# Fitting a minibinder to a surface of loops

A protein surface made largely of loops poses a chemical problem. Its charged side chains and exposed backbone groups already have good partners in water, so a binder must replace those interactions while covering the nonpolar groups scattered among them. Here the surface belongs to a dinitrogenase iron-molybdenum cofactor biosynthesis domain-containing protein from Methanocella, and the binder is a helical miniprotein of 93 residues.

Target sequence: MTRLAAPVSSPEGPGSTVSDHFAMSEDFAILEAEGDRIVSIEFAHNEKADDTKAAEFIADKGVEVVLAGRIGSCMTRIFHERGIKIFCGAEGTVEEAFKQYVAGRLMEVSPNPYQL

Starting binder: GEKLEKAIDFIFENEFFFKAIRSLRKDEAIFEKVKKQYRVKNGYFIVENEEEIKKIAREMIEFLKFLIEKVTDPELKEFVKFFLERLERALNQ

Computed backbone of the complex, before any changes:
């Protein structure tokens, strides 16, 4: 069972659209998945959505993976410090983004591309 | 310094950069190379370490050249050329 998060434009179930800019979203889909299958989707709302607080809010949900359209370096750093994997380039609905993730069609943001 | 970091962030976060990458998604062999070459400044990157930033910039330049070669949409190709020119200018200042 894998716990994933994705930013959404509005919480409308599996058809919710992934928000293109992570830091500007106040709503997030929290997915539970088994392999290539979504088991459940819940939504979380964060009223104070600056980059640091948004990233910490999501990390505190115990997610292992974040699916994003675009994501900035501030949030990337926080997720990586918490051991959270990040996949970017997602588009479409939450369900479509998950399918893109399973199919290997997203880009992983490397935690140490230069061994820093 | 900060000029180079800002250029890198602008490109990595740019809508057209992601459109260019996504246009290559259907070709599995090409996209596997895109995934390998894709690099994002991570949270461990120290902004005062100019040599590490220049290293990232040089690798990103090679990645942008690869994208220019593979992207077929003329508008997206021109955006990637613009990103390459901007990054090269910032690296040489």
């Amino acid at each position: 069972m894998t716990r994933l998060a994705a930013p959404v434009s509005s919480p409308e179930g599996p058809g919710s659209t992934v928000s293109d800019h992570f830091a500007m979203s106040e709503d997030f889909a929290i997915l539970e998945a088994e392999g290539d299958r979504i088991v459940s989707i819940e939504f979380a709302h964060n009223e104070k959505a600056d980059d640091t607080k948004a990233a910490e809010f999501i990390a505190d949900k115990g997610v292992e993976v974040v699916l994003a359209g675009r994501i900035g370096s501030c949030m990337t750093r926080i997720f990586h410090e918490r051991g959270i994997k990040i996949f970017c380039g997602a588009e479409g609905t939450v369900e479509e983004a998950f399918k893109q993730y399973v199919a290997g069609r997203l880009m992983e943001v490397s935690p140490n591309p230069y061994q820093l | 310094g900060e000029k180079l970091e800002k250029a890198i962030d602008f490109i990595f976060e740019n809508e057209f950069f992601f459109k260019a990458i996504r246009s290559l998604r259907k070709d599995e062999a090409i996209f596997e190379k895109v995934k390998k070459q894709y690099r994002v400044k991570n949270g461990y990157f120290i902004v005062e370490n100019e040599e590490e930033i220049k290293k990232i910039a040089r690798e990103m330049i090679e990645f942008l050249k690869f994208l220019i070669e593979k992207v077929t949409d003329p508008e997206l190709k021109e955006f990637v050329k613009f990103f390459l020119e901007r990054l090269e200018r910032a690296l040489n200042q």

Every structure and effect described here is computed, not measured. Each variant adds one binder mutation to the running best, initially the starting binder, and is compared with it.

## 1. R39->F

Binder R39, in helix 3, rests against target P113. Swap in R39->F and the binder ends up with weaker predicted binding. The variant cannot be placed reliably on the target, so its contacts offer no explanation. A ring can suit a proline, but giving up arginine's charge and flexibility may cost more. The starting binder stays.

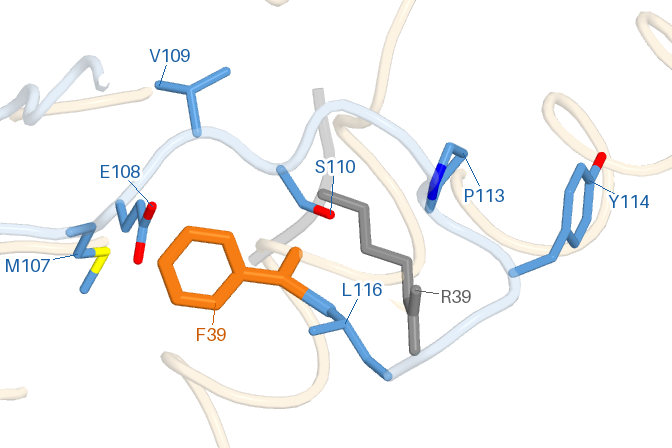
R39->F near target E108, V109, S110 and P113, with the old side chain gray, the new one orange and target residues blue. Each close-up shows one of several predicted models, with close polar atoms joined by dashes; the discussion ignores those that don't recur across predictions.

## 2. N42->S

Binder N42, also in helix 3, only grazes target T76, R77, H80 and the stretch from S110 to P113. If N42->S is introduced, the predicted verdict is improved binding. Serine sits against target V109 and hydrogen-bonds to the backbone of S110, although binder K55 loses touch with target Y114. The shorter side chain probably lets its hydroxyl settle close to the loop, trading several glancing contacts for a defined one. This variant becomes the running best.

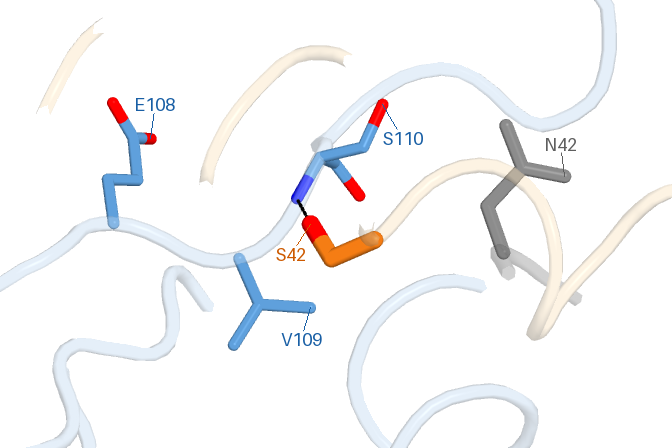
N42->S with target E108, V109 and S110, the old binder superimposed on the new pose.

## 3. E13->D

In helix 1, binder E13 makes a backbone hydrogen bond with target R70 and lies against G72. The E13->D variant is predicted to bind more weakly than the running best. No dependable binding arrangement emerges. Aspartate keeps the charge but is one methylene shorter, which suggests that reach matters here. The mutation is dropped.

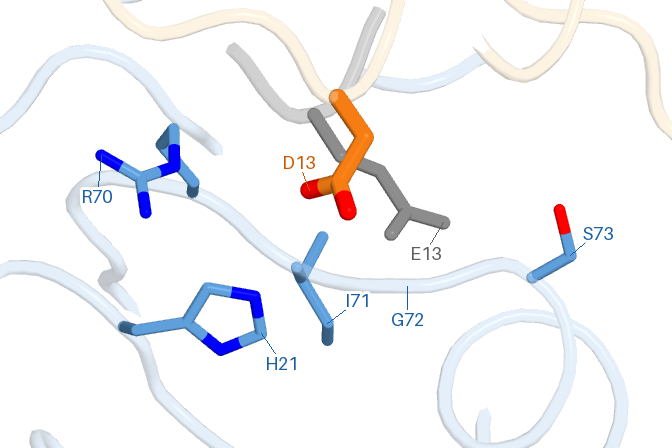
E13->D beside target H21, R70, G72 and S73.

## 4. R39->D

In the running best, binder R39 forms a salt bridge with target E108 and touches S110. The model estimates that R39->D greatly diminishes binding. The variant's position on the target is uncertain, but a plausible cause is that a carboxylate near E108 turns attraction into repulsion. Arginine stays.

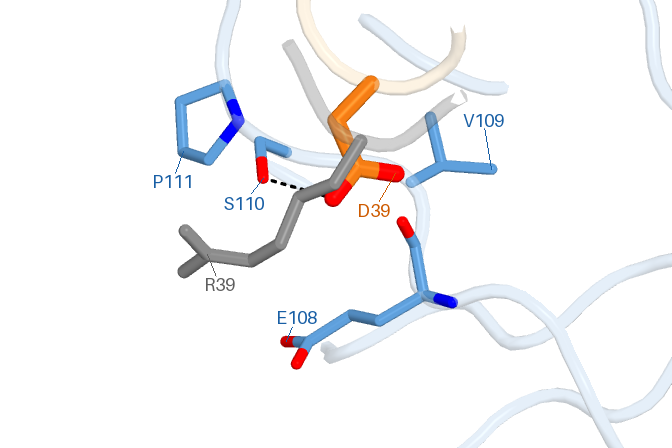
R39->D with target E108, V109, S110 and P111.

## 5. E52->N

Binder E52, in helix 4, just brushes target L116. Swap in E52->N and the expected result is a weaker binder. Asparagine makes no lasting contact, and binder Y38 parts from target C88. These small changes hardly explain the loss, though asparagine's poorer fit to helices could contribute. E52 is kept.

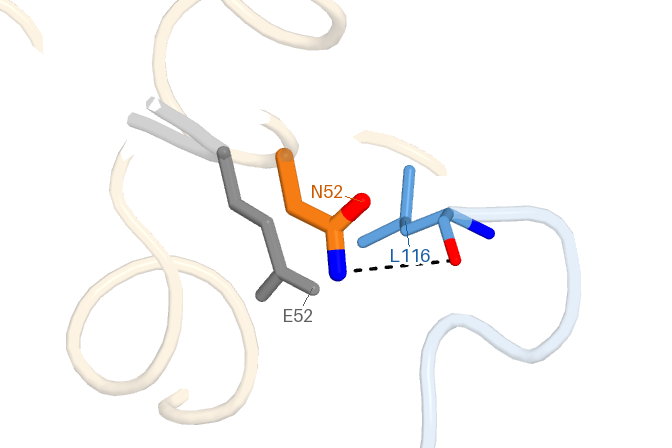
E52->N near target L116.

## 6. F45->W

From helix 3, binder F45 leans on S73 and T76 in a target helix. If F45->W is introduced, the forecast is essentially no change in binding. The larger ring lies farther along that helix, against target R77 and H80. Binder K35 and K55 gain contacts with target M107 and Y114, while binder E15 and R22 lose theirs with target R70 and G89. The gains and losses seem to cancel, and the running best keeps phenylalanine.

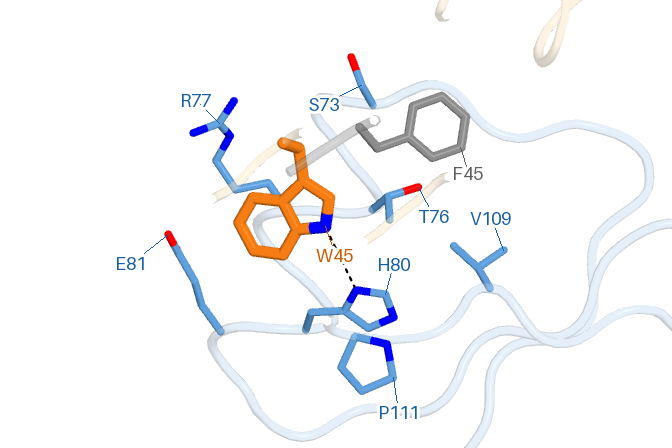
F45->W alongside target S73, T76, R77 and H80.

## 7. Y44->H

Binder Y44, in helix 3, touches target H80 in the starting design but has no consistent partner in the running best. The Y44->H variant is expected to show weaker binding. Histidine finds no partner either, while binder F18 loses contact with target G89, and binder Y38 with target C88. The effect may be indirect, with tyrosine helping to position other interface residues. The mutation is discarded.

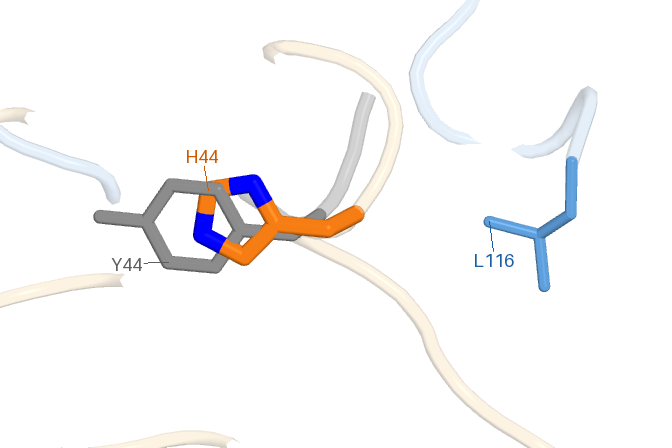
Y44->H near target L116.

## 8. F18->Y

Binder F18, in helix 2, nestles among target R70, C88, G89 and M107. The model estimates that F18->Y greatly boosts binding. Tyrosine keeps R70, C88 and M107 as neighbors but not G89, and binder E15 and Y38 lose contact with target R70 and C88, respectively. These contacts do not account for the gain. A ring with a polar tip may suit this partly polar patch, but no new hydrogen bond appears. The running best now carries both N42->S and F18->Y.

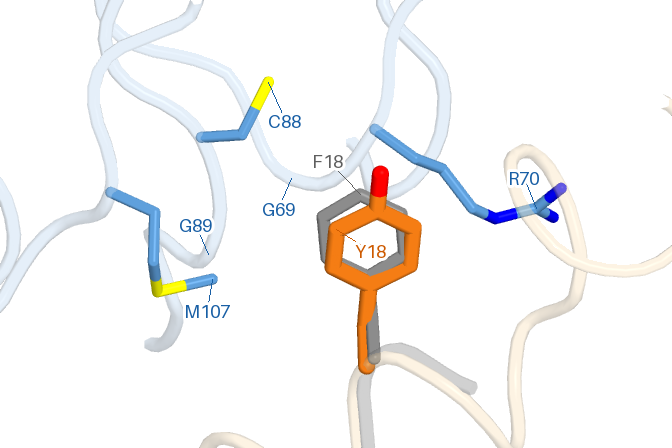
F18->Y among target R70, C88, G89 and M107.

## 9. R39->F

With Y18 and S42 in place, binder R39 makes only glancing contact with target P113. Swap in R39->F on this background and predicted binding ends up far weaker. The ring spreads across target E108, V109, S110 and P111, so touching more residues is no guarantee of a better design. It may screen the acidic E108 from water without offering a compensating charge. R39 is retained.

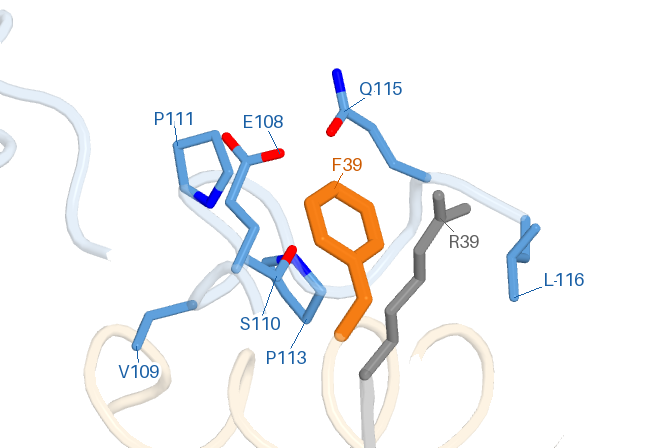
R39->F with target E108, V109, S110, P111 and P113.

## 10. R39->N

The starting point is again binder R39, lightly touching target P113. If R39->N is introduced, the computed verdict is severely impaired binding. Asparagine hydrogen-bonds to target S110. Binder Y44 also gains a backbone hydrogen bond with target Q115, and binder E15 and I46 meet target R70 and R77. None of this explains a loss. Like phenylalanine and aspartate, however, asparagine lacks the long, positive side chain that this loop seems to prefer. Arginine remains.

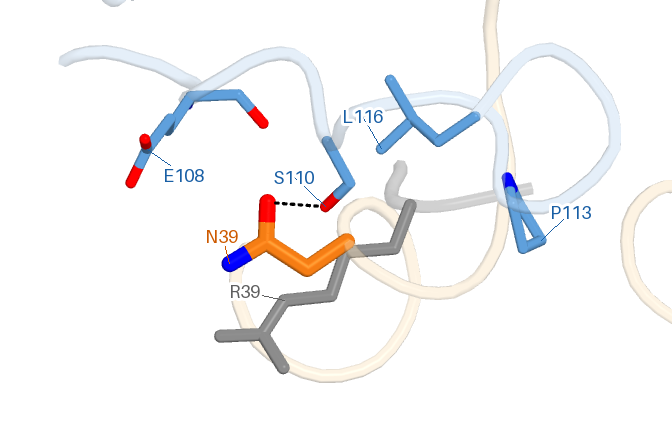
R39->N near target E108, S110 and P113.

## 11. F31->M

Binder F31, in helix 3, covers target R105 and M107. The F31->M variant is predicted to bind much more weakly than the running best. Its placement on the target is unreliable. Methionine is also hydrophobic, but its flexible chain probably cannot replace a flat, rigid ring against two long side chains. It is not adopted.

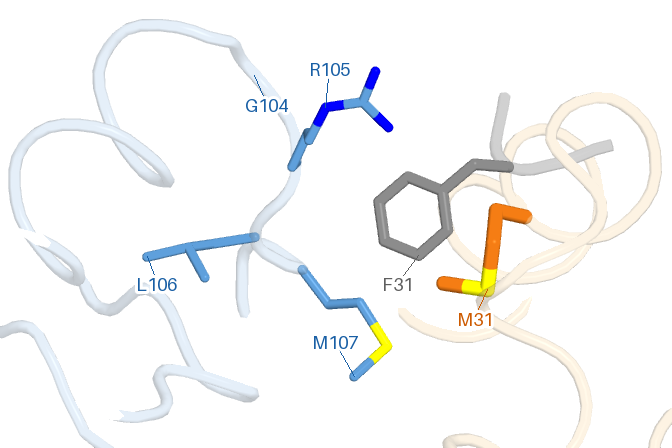
F31->M beside target G104, R105, L106 and M107.

## 12. F31->V

The same binder ring, lying against target R105 and M107, now gives way to a small, branched side chain. The model estimates that F31->V sharply diminishes binding. Again no trustworthy complex emerges. Valine has less reach and is less comfortable in a helix. Together with methionine, it suggests that nonpolar character alone is insufficient here. F31 stays.

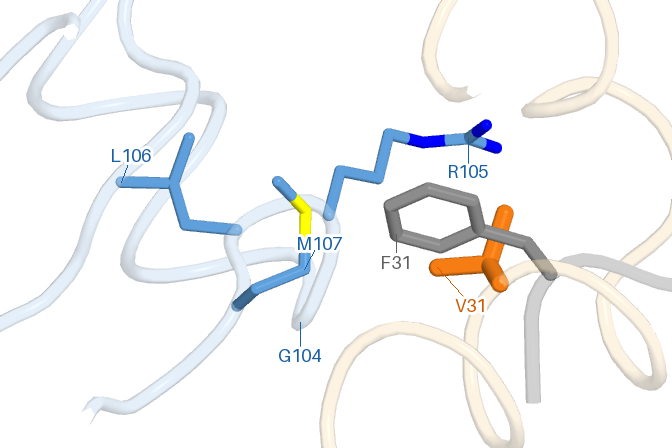
F31->V with target R105 and M107, the variant superimposed on the earlier design's pose.

## 13. K35->L

One helical turn along, binder K35 hydrogen-bonds to the backbone of target G104. Swap in K35->L and the binder is expected to end up far weaker. Leucine settles against target R105 and M107, and the binder shifts. Binder E13 gains a hydrogen bond to the target S73 backbone and binder E15 meets target R70, but binder R25, F31 and Y38 lose their close packing with target R105, M107 and E108, respectively. Leucine cannot donate lysine's hydrogen bond and may crowd neighbors that already cover this patch. Lysine is kept.

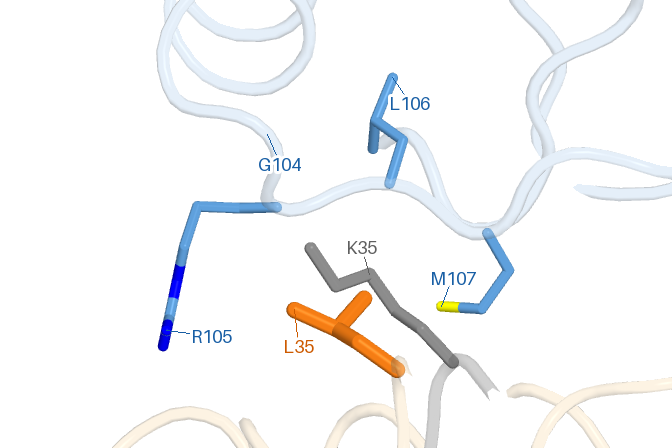
K35->L with target G104, R105, L106 and M107.

## 14. E13->K

Binder E13 still touches target G72 and makes its backbone hydrogen bond with target R70. If E13->K is introduced, the predicted verdict is a large impairment. The binder has no well-defined position, but a positive charge beside target R70 is likely unwelcome. With the aspartate result, this suggests that both length and negative charge count. Glutamate remains.

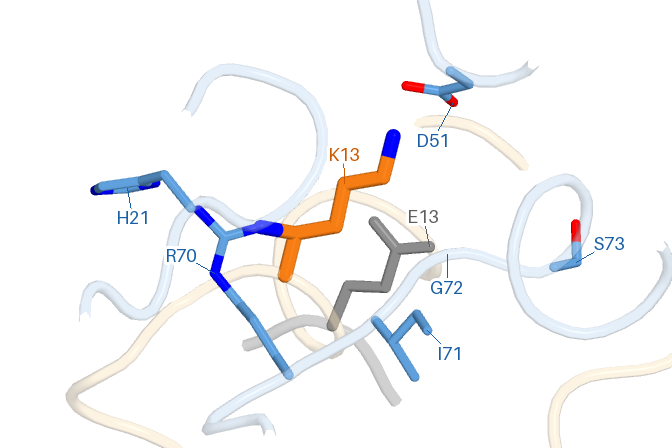
E13->K near target H21, R70, G72 and S73.

## 15. Y38->W

Binder Y38, in helix 3, lies along target M107, E108 and V109. The Y38->W variant is predicted to show far weaker binding than the running best. Tryptophan keeps M107 and hydrogen-bonds to the target E108 backbone, but it gives up V109, and binder Y18 loses its own contact with M107. The bulkier ring probably disturbs the shared packing around that methionine by more than one hydrogen bond can repay. Y38 stays.

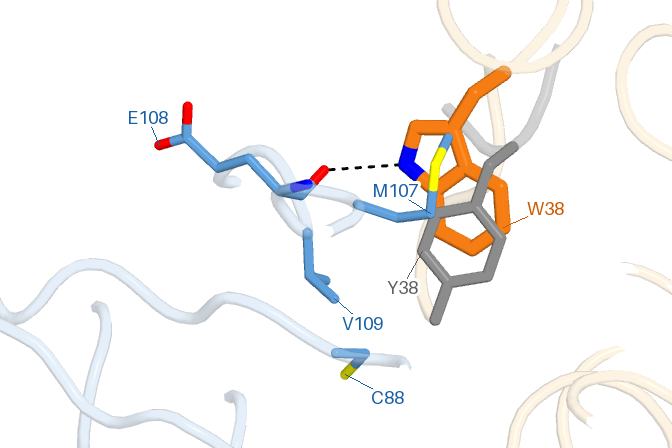
Y38->W with target C88, M107, E108 and V109.

## 16. R22->E

From helix 2, binder R22 touches target G89 and E91 and forms a salt bridge with the latter. The model estimates that R22->E greatly diminishes binding. No convincing bound arrangement is found. The reversal removes the salt bridge and would put two carboxylates close together, which is the likely cause. The mutation is set aside.

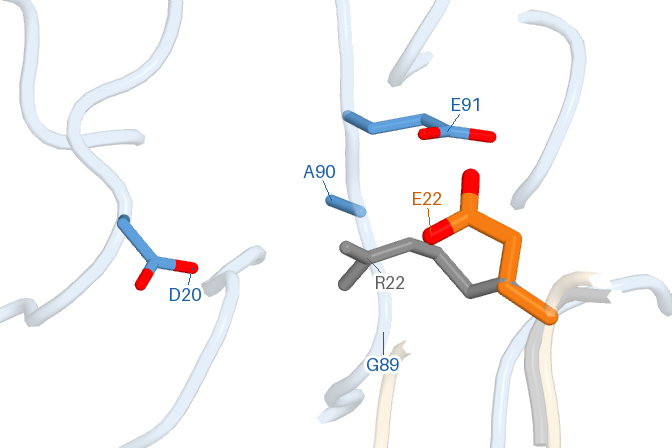
R22->E near target D20, G89 and E91, the variant superimposed on the earlier design's pose.

## 17. I46->F

Binder I46, in helix 3, contacts only target P113. Swap in I46->F and the binder ends up stronger in the prediction. The ring keeps P113 and adds target T76, R77, H80, V109 and S110. Binder R22 gains a hydrogen bond to the target G89 backbone, although binder R25 comes close to the similarly charged target R105. Phenylalanine appears to fill space between the target's helix and loop that isoleucine left open. It joins Y18 and S42 in the running best.

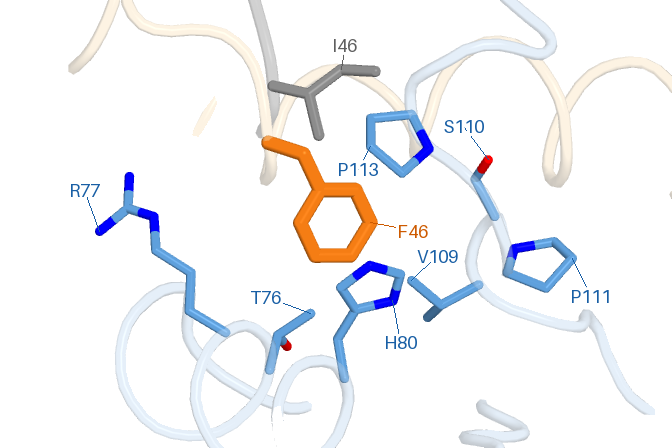
I46->F among target T76, R77, H80, V109, S110 and P113.

## 18. R39->F

With F46 present, binder R39 forms a salt bridge with target E108 and rests on P111. If R39->F is introduced here, the expected verdict is impaired binding. The ring covers target E108 through P111, and binder F45 gains contact with target V109, but the salt bridge is gone. Added nonpolar contact again seems a poor exchange for the positive charge, and R39 is kept.

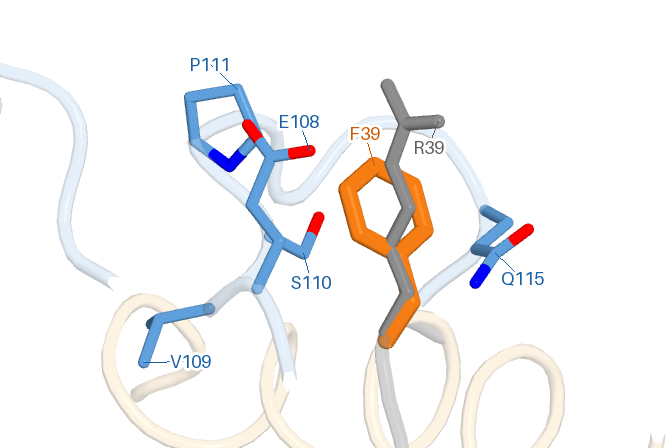
R39->F with target E108, V109, S110 and P111.

## 19. N49->S

Binder N49 lies in the loop between helices 3 and 4, with no persistent target contact. The N49->S variant is expected to bind more weakly than the running best. Serine also stays clear of the target, while binder F45 picks up target V109. The contacts leave the result unexplained, though asparagine may help shape the binder's loop. N49 stays.

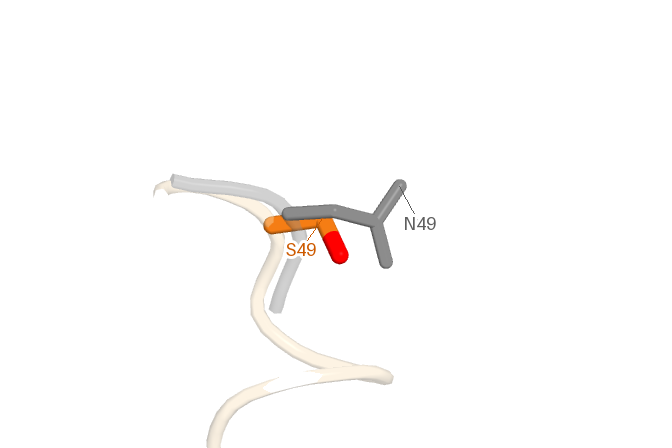
N49->S, with no target residue close enough to be drawn.

## What this target wants from a binder

The best design overall carries N42->S, F18->Y and I46->F. It is predicted to bind far better than the starting binder, with a confidently modelled interface.

Final binder: GEKLEKAIDFIFENEFFYKAIRSLRKDEAIFEKVKKQYRVKSGYFFVENEEEIKKIAREMIEFLKFLIEKVTDPELKEFVKFFLERLERALNQ

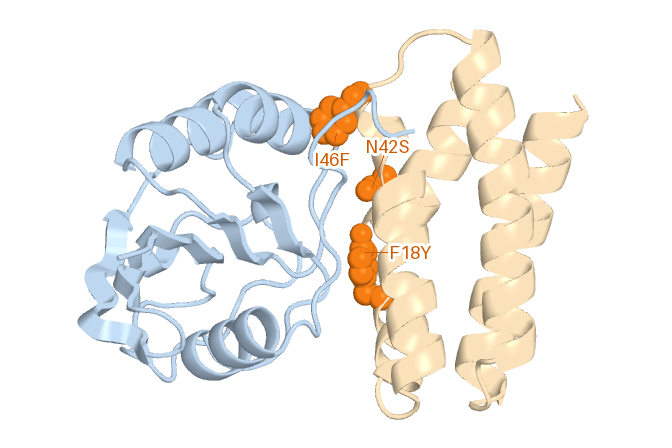
The final complex, with the target pale blue, the binder pale orange and the side chains that differ from the start as orange spheres.

The predictions favor aromatic rings around target M107: tyrosine at binder position 18, phenylalanine at 31 and tyrosine at 38, accompanied by the untested I21. They also favor phenylalanine at 46, between the target's T76–H80 stretch and its V109–P113 loop, and a small serine at 42 to meet the target S110 backbone. Binder position 45 accepts either phenylalanine or tryptophan.

Around these, the predictions favor long, charged side chains. Binder R22 and the untested R25 pair with target E91, and binder R39 lies near target E108, forming a salt bridge in some models. Binder K35 reaches the target G104 backbone, while binder E13 sits against target R70 and G72 and, in the final design, hydrogen-bonds to target H21.

The changes to avoid, by these predictions, are charge reversals at binder positions 13, 22 and 39, a shorter acid at 13, and neutral replacements at 35 or 39. Removing the ring at 31 and enlarging the one at 38 are also disfavored. Even binder Y44, N49 and E52, which make little direct contact, are better left alone than given the substitutions tried here.